# Designing a minibinder against PTS sugar transporter subunit IIB

The surface that the binder covered on its target, PTS sugar transporter subunit IIB, was largely helical. It ran from a glycine-rich turn, across a hydrophobic patch bordered by a loop methionine, to a group of acidic side chains. The 93-residue minibinder lay against it with its third and fourth helices.

Target sequence: MIKQKIQKIMYCCGNGVGTSLVMQMTIEEALDILGIQDIEVIFGPLSEISSDKADLFVVSQELLGCLGGLPAIGLDDLMDSELAAEQLKSALGIE

Starting binder sequence: SFLDEARIIFSARDAEELAELIASFRSPEVREDLAAMAILASRLLRRKGPSISRREVLRELLEKFRMMRIEIGEEDREVFERLERLVERAVGQ

Modelled complex:
């Protein structure tokens, strides 16, 4: 089948605004480490997650089970942009 | 440590004041998030230094701190205003 190009990432957390801002910074730095500039990153609450919102969902590890079969990763360390870059690289299919 | 990380983007005195202000917030989640954002901003500047200006990184940090305002309880409002002024001053330097 045709390989899907990931063009949009939605990130979610179950916590307040501060934690979502930390995740945003980490994800954006991770994409910068990977040299990726053409992926849109949006935030949304868990209740609004659906297959039409993004190509990949990024959450903290404890929330991963809430996503069902949607393409998703759980960040192991919200403060580690290099680790997040490794996790994103794998999910995006980049070698 | 927090002070070692914060000194990448703040002066030594401002980093010490920042640490004291963050520690005085009543909410542990707010303290953790504010500290994390400051550290992440410092790491961004260290990694990209020539490609991005200190002032732009600080301006973005200030905006993110301001977005947290809705989670700041009345008991921490004065501390938050002092934190905001500290970062505003750093942006102007």
């Amino acid at each position: 089948m045709i390989k899907q190009k990931i063009q949009k990432i939605m990130y979610c957390c179950g916590n307040g605004v501060g934690t979502s801002l930390v995740m945003q910074m980490t994800i954006e730095e991770a994409l910068d480490i990977l040299g990726i500039q053409d992926i849109e990153v949006i935030f949304g609450p868990l209740s609004e997650i659906s297959s039409d919102k993004a190509d990949l969902f990024v959450v903290s590890q404890e929330l991963l089970g809430c996503l069902g079969g949607l393409p998703a990763i759980g960040l192991d360390d919200l403060m580690d942009s290099e680790l997040a870059a490794e996790q994103l690289k794998s999910a995006l299919g980049i070698e | 440590s927090f002070l070692d990380e914060a000194r990448i983007i703040f002066s030594a005195r401002d980093a010490e004041e920042l640490a004291e202000l963050i520690a005085s917030f009543r909410s542990p989640e707010v303290r953790e998030d504010l500290a994390a954002m400051a550290i992440l901003a410092s790491r961004l500047l260290r990694r990209k230094g020539p490609s991005i200006s200190r002032r732009e990184v600080l301006r973005e940090l200030l905006e993110k701190f301001r977005m947290m305002r809705i989670e700041i309880g009345e008991e921490d409002r004065e501390v938050f205003e002092r934190l905001e002024r500290l970062v505003e001053r750093a942006v102007g330097q």

All structures and binding changes here came from a computational model that judged predicted interfaces, and none was measured. Each design was built on, and compared with, the best binder so far, called the template. Substitutions always refer to the binder.

## The hydrophobic patch and its borders

As a result of D33N and K64R, predicted affinity for the target fell, and the starting binder remained the template. On binder helix 3, D33 had hydrogen-bonded to the side chain and backbone of target T19, whereas the neutral N33 only rested against target G18 and V22. On helix 4, R64 gained a salt bridge to target E28 but gave up the lysine's contact with target L21. Binder L40 and R43 also lost hold of target M79. The missing hydrogen bonds may have outweighed the new charge pair, but neither substitution was tested alone.

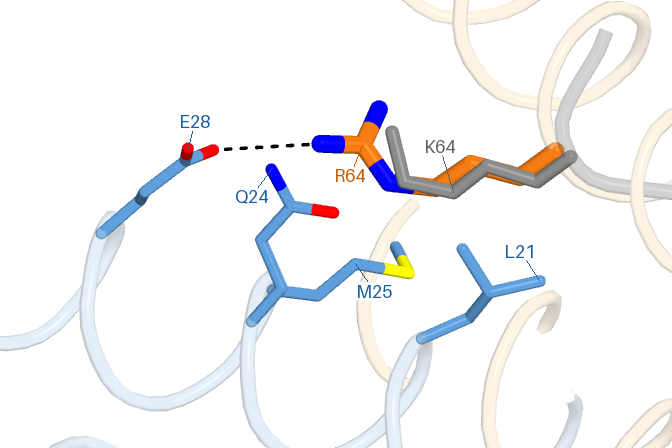
K64R is shown with target L21, Q24, M25 and E28, with the old side chain gray, the new one orange and target residues blue, as in every close-up. These views use one predicted model apiece and draw its polar contacts as dashes; the discussion ignores those that don't recur across predictions.

Carrying L40M, the binder formed a weaker modelled interaction than the template did. L40, on helix 3, had nestled among target V22, M25 and M79. Methionine kept target M25 and reached T26, but left V22 and M79. Both side chains are hydrophobic, so the branched shape of leucine probably suited this spot better.

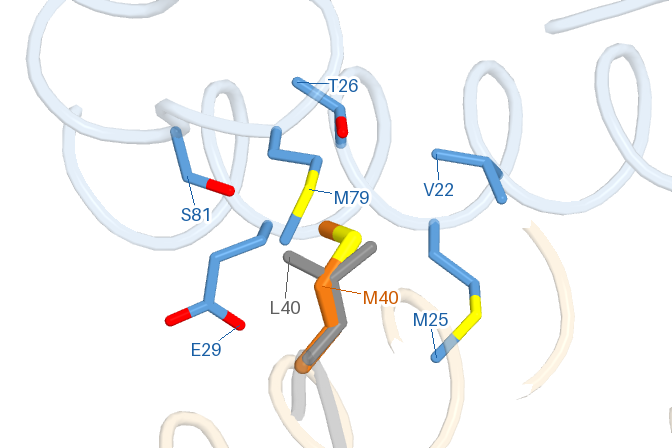
L40M is shown among target V22, M25, T26, E29, M79 and S81.

By the model's reckoning, the I70V design was about as good a binder as the template, which was kept. Isoleucine and valine at this helix 4 position each only grazed target V17, so shortening the side chain presumably had little to disturb.

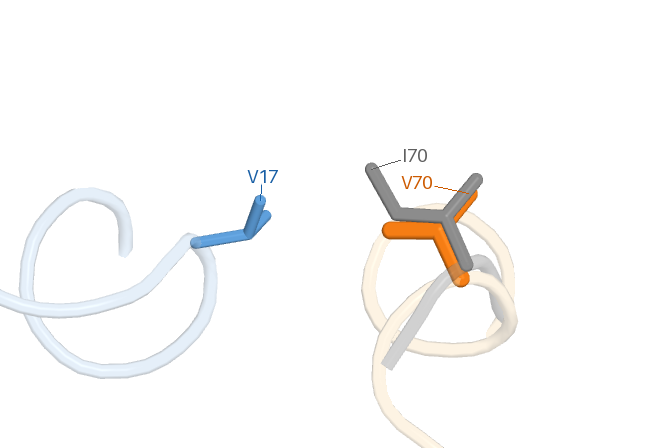
I70V is shown near target V17.

## Along binder helix 3

With K48E, the binder's predicted affinity was far lower than the template's. K48 had lain against target D32 and formed a salt bridge with it. The variant could not be placed reliably on the target, leaving its contacts unknown, but a carboxylate facing an aspartate would be expected to turn attraction into repulsion.

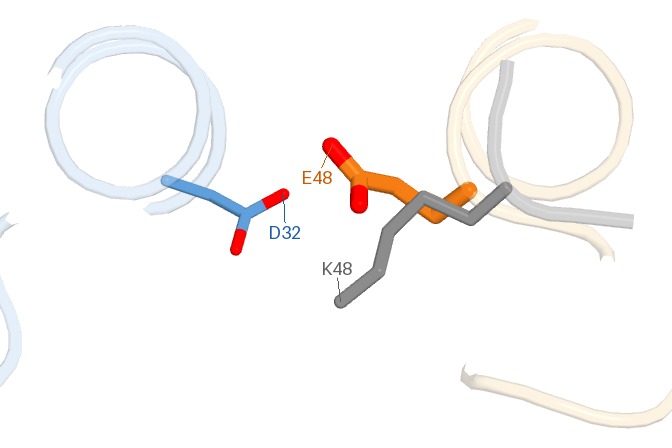
K48E is shown beside target D32, with the variant laid onto the template's pose.

Grafting K48N and K64R onto the template greatly loosened its predicted grip. Again, no trustworthy bound arrangement emerged. Short, neutral asparagine could not reproduce the salt bridge from binder K48 to target D32, which was a plausible cause. However, the lysine that lay on target L21 and M25 had also been replaced, so the two effects could not be separated.

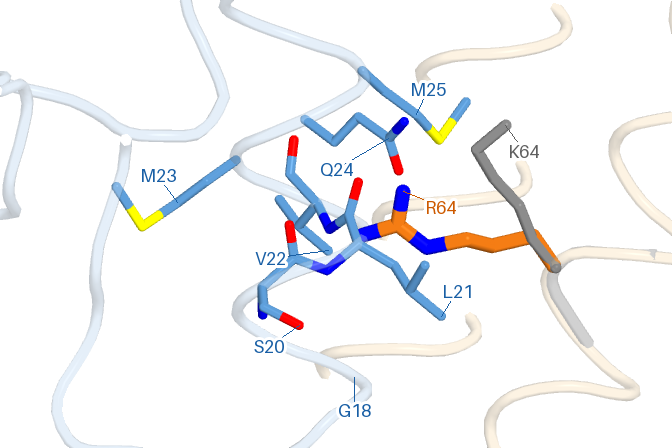
K64R is overlaid on the template's pose beside target G18 and S20 through M25.

As a result of R47D, a great deal of computed affinity was lost. Binder R47 had formed salt bridges with target E29 and D32 while leaning on target I33. Aspartate kept none of these contacts and set its own negative charge near target E29, probably adding repulsion to the lost attraction.

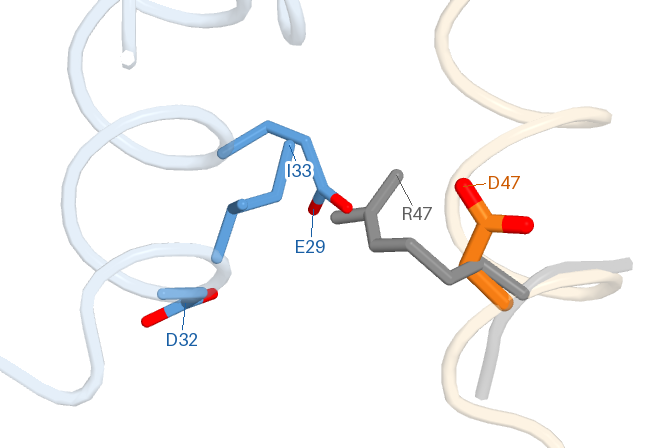
R47D is shown with target E29, D32 and I33.

Carrying A41L and L44D, the binder was predicted to interact more weakly than the template. L41 made contact with target M25, which alanine had scarcely reached. L44 had rested against target E29, and D44 instead brought a like charge close to it. Elsewhere, binder K48 gained a salt bridge to target E29, and binder K64 slipped off target L21. The charge conflict was the likeliest cost, although this design did not isolate it.

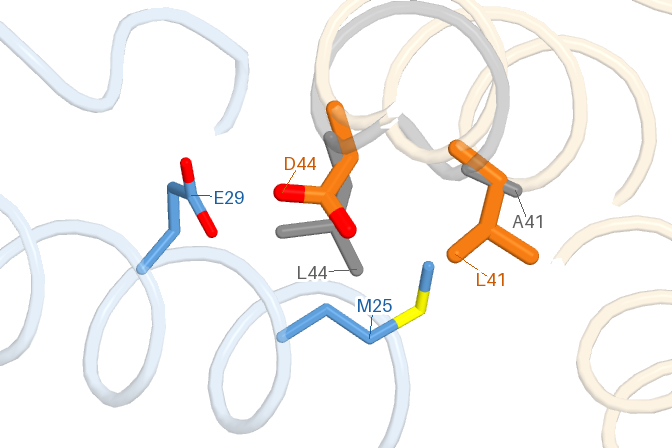
L44D and A41L are shown with target M25 and E29.

By the model's reckoning, the R43A design was a far weaker binder than the template. R43 had donated a hydrogen bond to the backbone of target M79, which alanine's methyl group cannot do. The variant's position on the target was uncertain, but the outcome suggested that the arginine helped fasten helix 3 to this target loop.

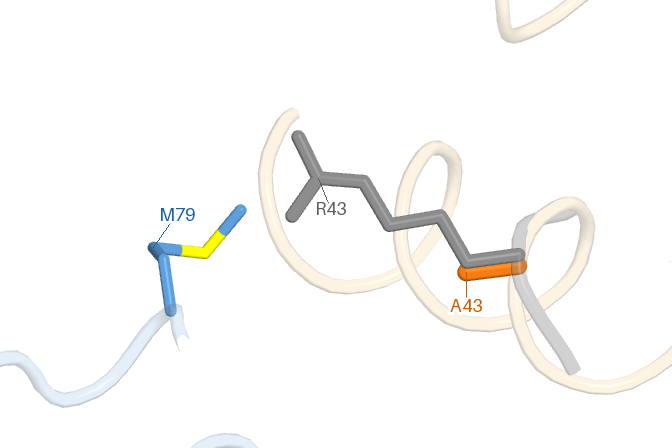
R43A is shown near target M79, with the variant placed in the template's pose.

The next design combined M37L and L44R. Its predicted affinity was raised, and it became the template. Binder L37 kept the methionine's contact with target L21 and exchanged target M25 for V22, staying on the hydrophobic patch. R44 still lay against target E29 but now also formed a salt bridge with it, and binder R47 settled against target D32. Arginine offers both an aliphatic stem and a charged tip, which plausibly suited this position, though the gain belonged to the pair of substitutions.

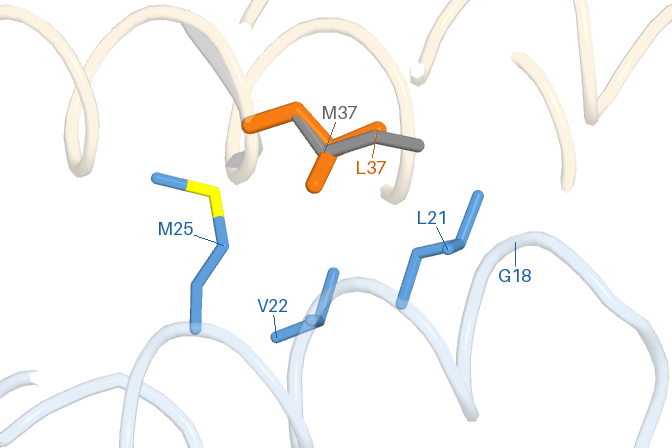
M37L is shown with target G18, L21, V22 and M25.

Grafting K48R onto this template improved its modelled grip, and the substitution was carried forward with M37L and L44R. R48 preserved the lysine's packing and salt bridge with target D32 and added a bridge to target E29. Binder R44 also picked up a bridge to target E28. The longer reach and broad guanidinium group of arginine probably allowed it to serve neighboring carboxylates at once.

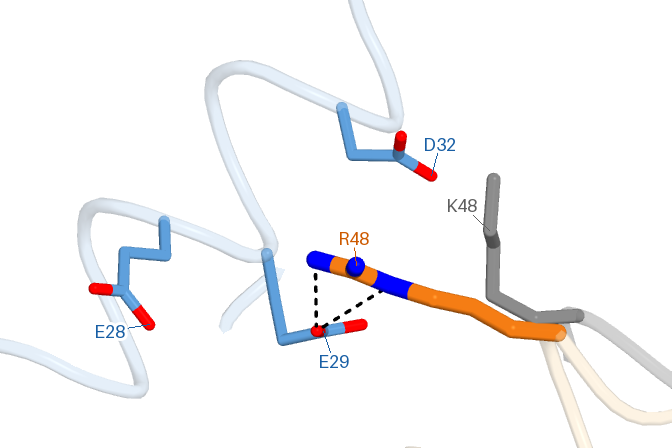
K48R is shown with target E28, E29 and D32.

With A41I, predicted affinity was neither appreciably gained nor lost, and the template kept its alanine. Isoleucine packed against target M25, which A41 had only brushed. The contacts did not explain why this added hydrophobic packing brought no benefit.

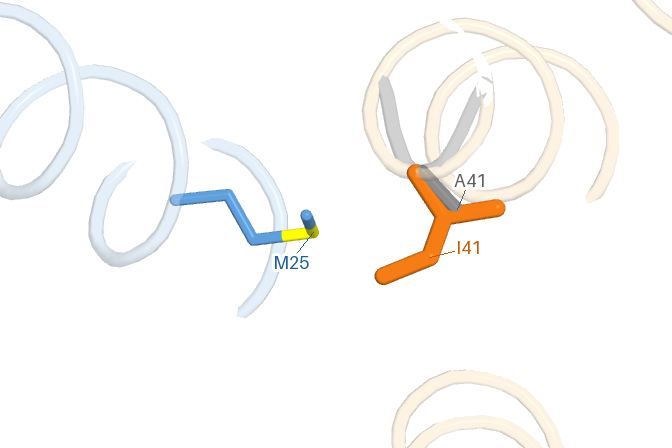
A41I is shown beside target M25.

Carrying R47A, the binder formed a far weaker computed interaction than the template. Alanine hardly reached target E29, and the arginine's salt bridges to target E29 and D32 disappeared along with its packing against D32 and I33. Binder R44 also lost its bridge to target E28 and its packing against E29. Unlike R47D, this substitution added no negative charge, implying that losing the arginine was costly in itself.

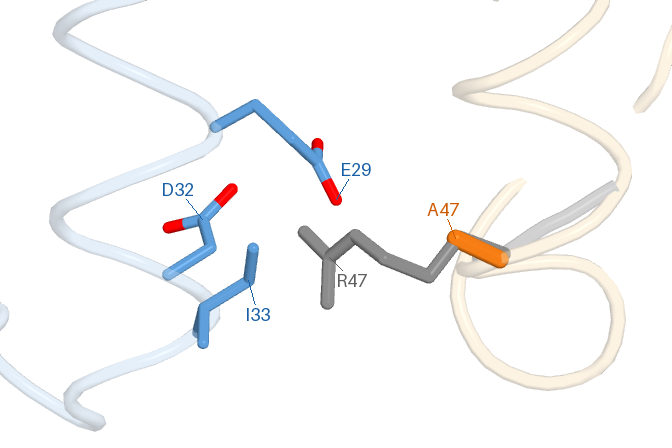
R47A is shown with target E29, D32 and I33.

## Binder helix 4 and the glycine-rich end of the site

By the model's reckoning, the E71D design bound about as well as the template, which stayed unchanged. In this template, binder E71 lay against target G16 and V17 and hydrogen-bonded to the backbone of target V17 and G18. Aspartate preserved all of this. A carboxylate readily accepts hydrogen bonds from backbone amides, and either side-chain length apparently put it within reach.

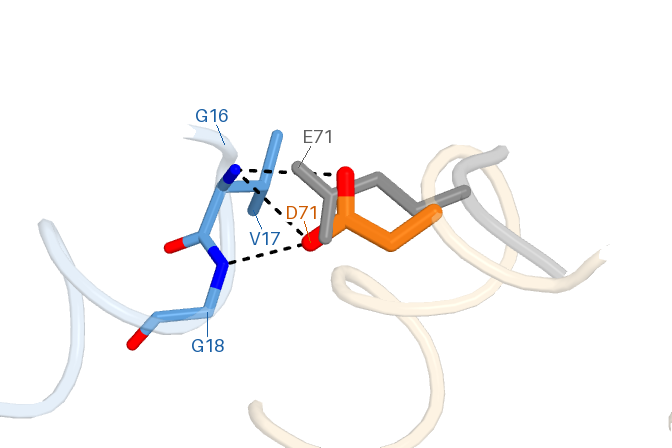
E71D is shown with target G16, V17 and G18.

Next came M67L, which left the expected affinity essentially where it was and was not adopted. Leucine rested on target L21 as methionine had, suggesting that either hydrophobic shape could serve at this helix 4 position.

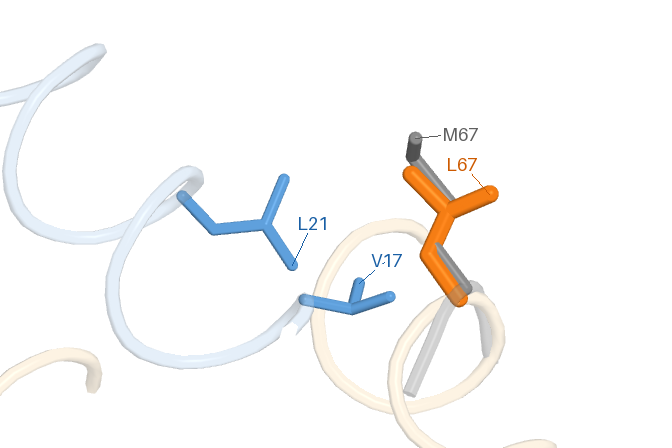
M67L is shown with target V17 and L21.

Grafting A36G onto the template left its predicted grip about the same, so alanine was retained. On helix 3, A36 had tucked against target V22 and M79, whereas glycine only skimmed M79. Binder D33 gained packing against target T19, which may have offset the loss of the methyl group.

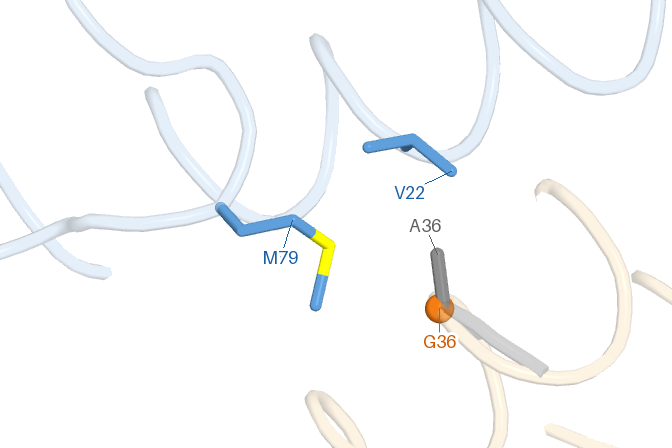
A36G is shown with target V22 and M79.

As a result of A36V and E71V, modelled affinity declined. V36 kept the alanine's contacts with target V22 and M79. V71 still touched target V17 but lost G16 and the backbone hydrogen bonds, and binder D33 lost its hydrogen bonds to target T19. Binder R44 gained a hydrogen bond to the backbone of target M25, and binder M68 reached target L21. The loss of polar anchoring seemed the likely cause, though the added bulk of V36 might have contributed.

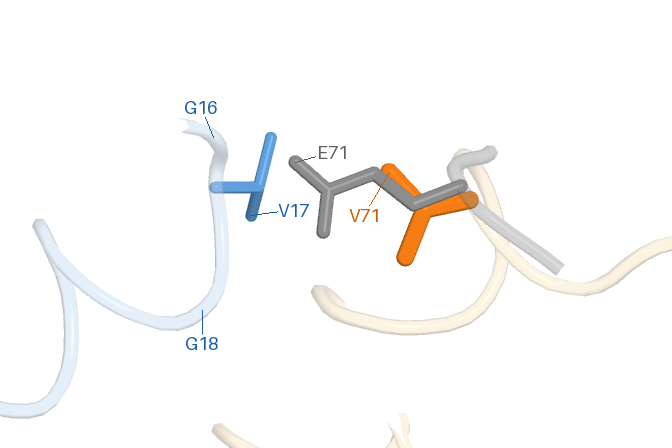
E71V is shown with target G16, V17 and G18.

Carrying D33Y and E71L, the binder made a weaker predicted interaction than the template. Y33 kept contact with target G18 and a hydrogen bond to T19, but lost the bond to the T19 backbone. L71 merely rested on target V17, without the glutamate's hydrogen bonds. Binder R44 and M68 made the same gains as in the previous design, while M68 left target G18 and binder A36 left target V22. Both carboxylates facing this stretch of target backbone had gone together, and nonpolar packing was apparently a poor replacement.

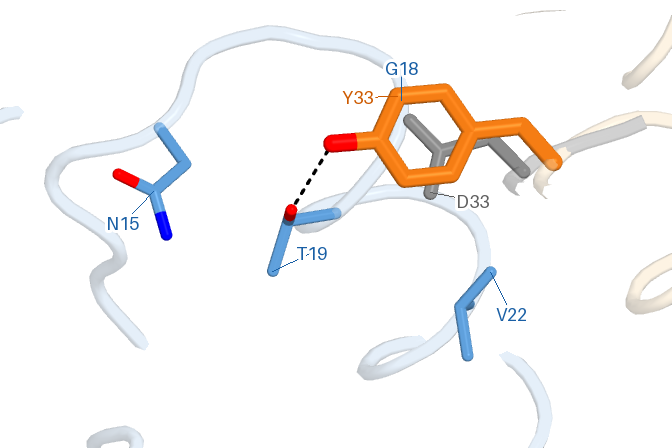
D33Y is shown with target N15, G18, T19 and V22.

## From the central patch to the acidic end

With A36K and L40E, computed affinity fell far below the template's. Binder A36 and L40 had both contacted target V22 and M79, with L40 also covering target M25. No dependable complex was predicted for the variant. Burying charges against this nonpolar surface would probably strip them of water without supplying a partner, but the share of each substitution was unknown.

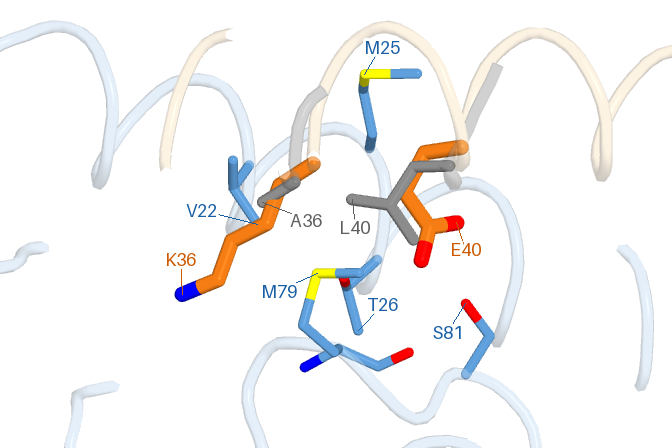
L40E and A36K are laid onto the template's pose among target V22, M25, T26, M79 and S81.

By the model's reckoning, the design with R48L and I70V was a weaker binder than the template. L48 made no lasting contact with the target, where arginine had bridged target E29 and D32. Binder R44 lost its salt bridge to target E28, and binder R47 no longer packed against target D32. V70, like isoleucine, only grazed target V17. Because I70V alone had made little difference on the starting template, R48L was the probable cause.

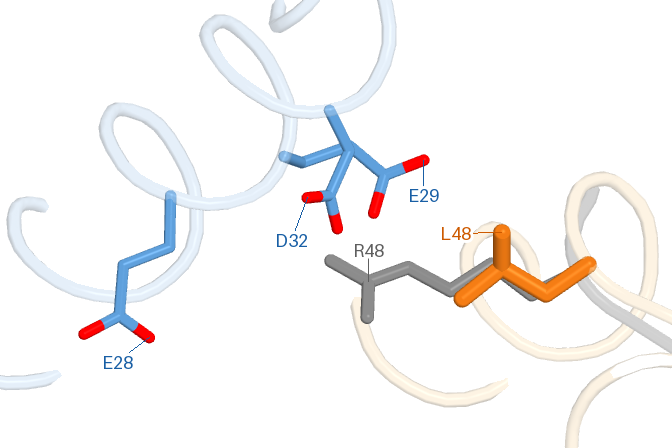
R48L is shown with target E28, E29 and D32.

## The interface as a whole

The best design overall carried M37L, L44R and K48R. It was predicted to bind far better than the starting binder, and its interface was modelled with confidence.

Final binder sequence: SFLDEARIIFSARDAEELAELIASFRSPEVREDLAALAILASRRLRRRGPSISRREVLRELLEKFRMMRIEIGEEDREVFERLERLVERAVGQ

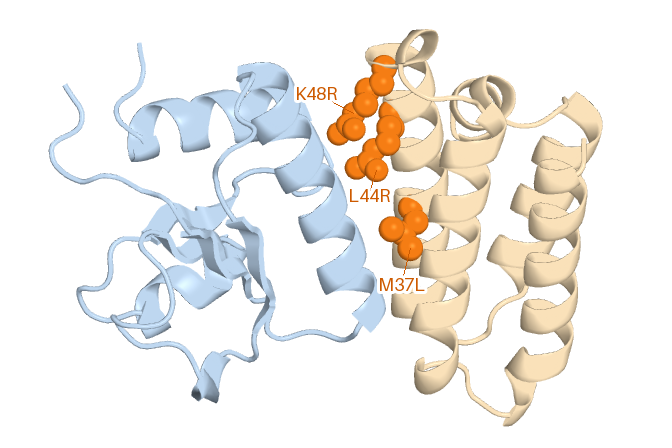
The final complex is shown with the target pale blue, the binder pale orange and the side chains of M37L, L44R and K48R as orange spheres.

The predictions favored long, positively charged side chains opposite target E28, E29 and D32. Binder R47 tolerated neither replacement tried, arginine surpassed lysine at position 48, and R44 was favored in combination with L37. Acidic residues at binder positions 44, 47 and 48, and neutral ones at 47 and 48, appeared only in designs predicted to be weaker. Nearby, the model strongly preferred to keep binder R43, which hydrogen-bonded to the backbone of target M79.

Over the hydrophobic patch of target L21, V22, M25 and M79, the favored binder was nonpolar, with leucine at 37, leucine in preference to methionine at 40, and a small residue at 36. Placing charges at 36 and 40 together was strongly disfavored. Binder positions 41, 67 and 70 each accepted another hydrophobic side chain without predicted gain.

At the glycine-rich end, the predictions favored carboxylates that could accept hydrogen bonds from the target backbone: aspartate at binder position 33, and glutamate or aspartate at 71. These were removed only in paired substitutions, so their individual worth remained less certain, but every design that traded one for a neutral side chain was predicted to bind more weakly.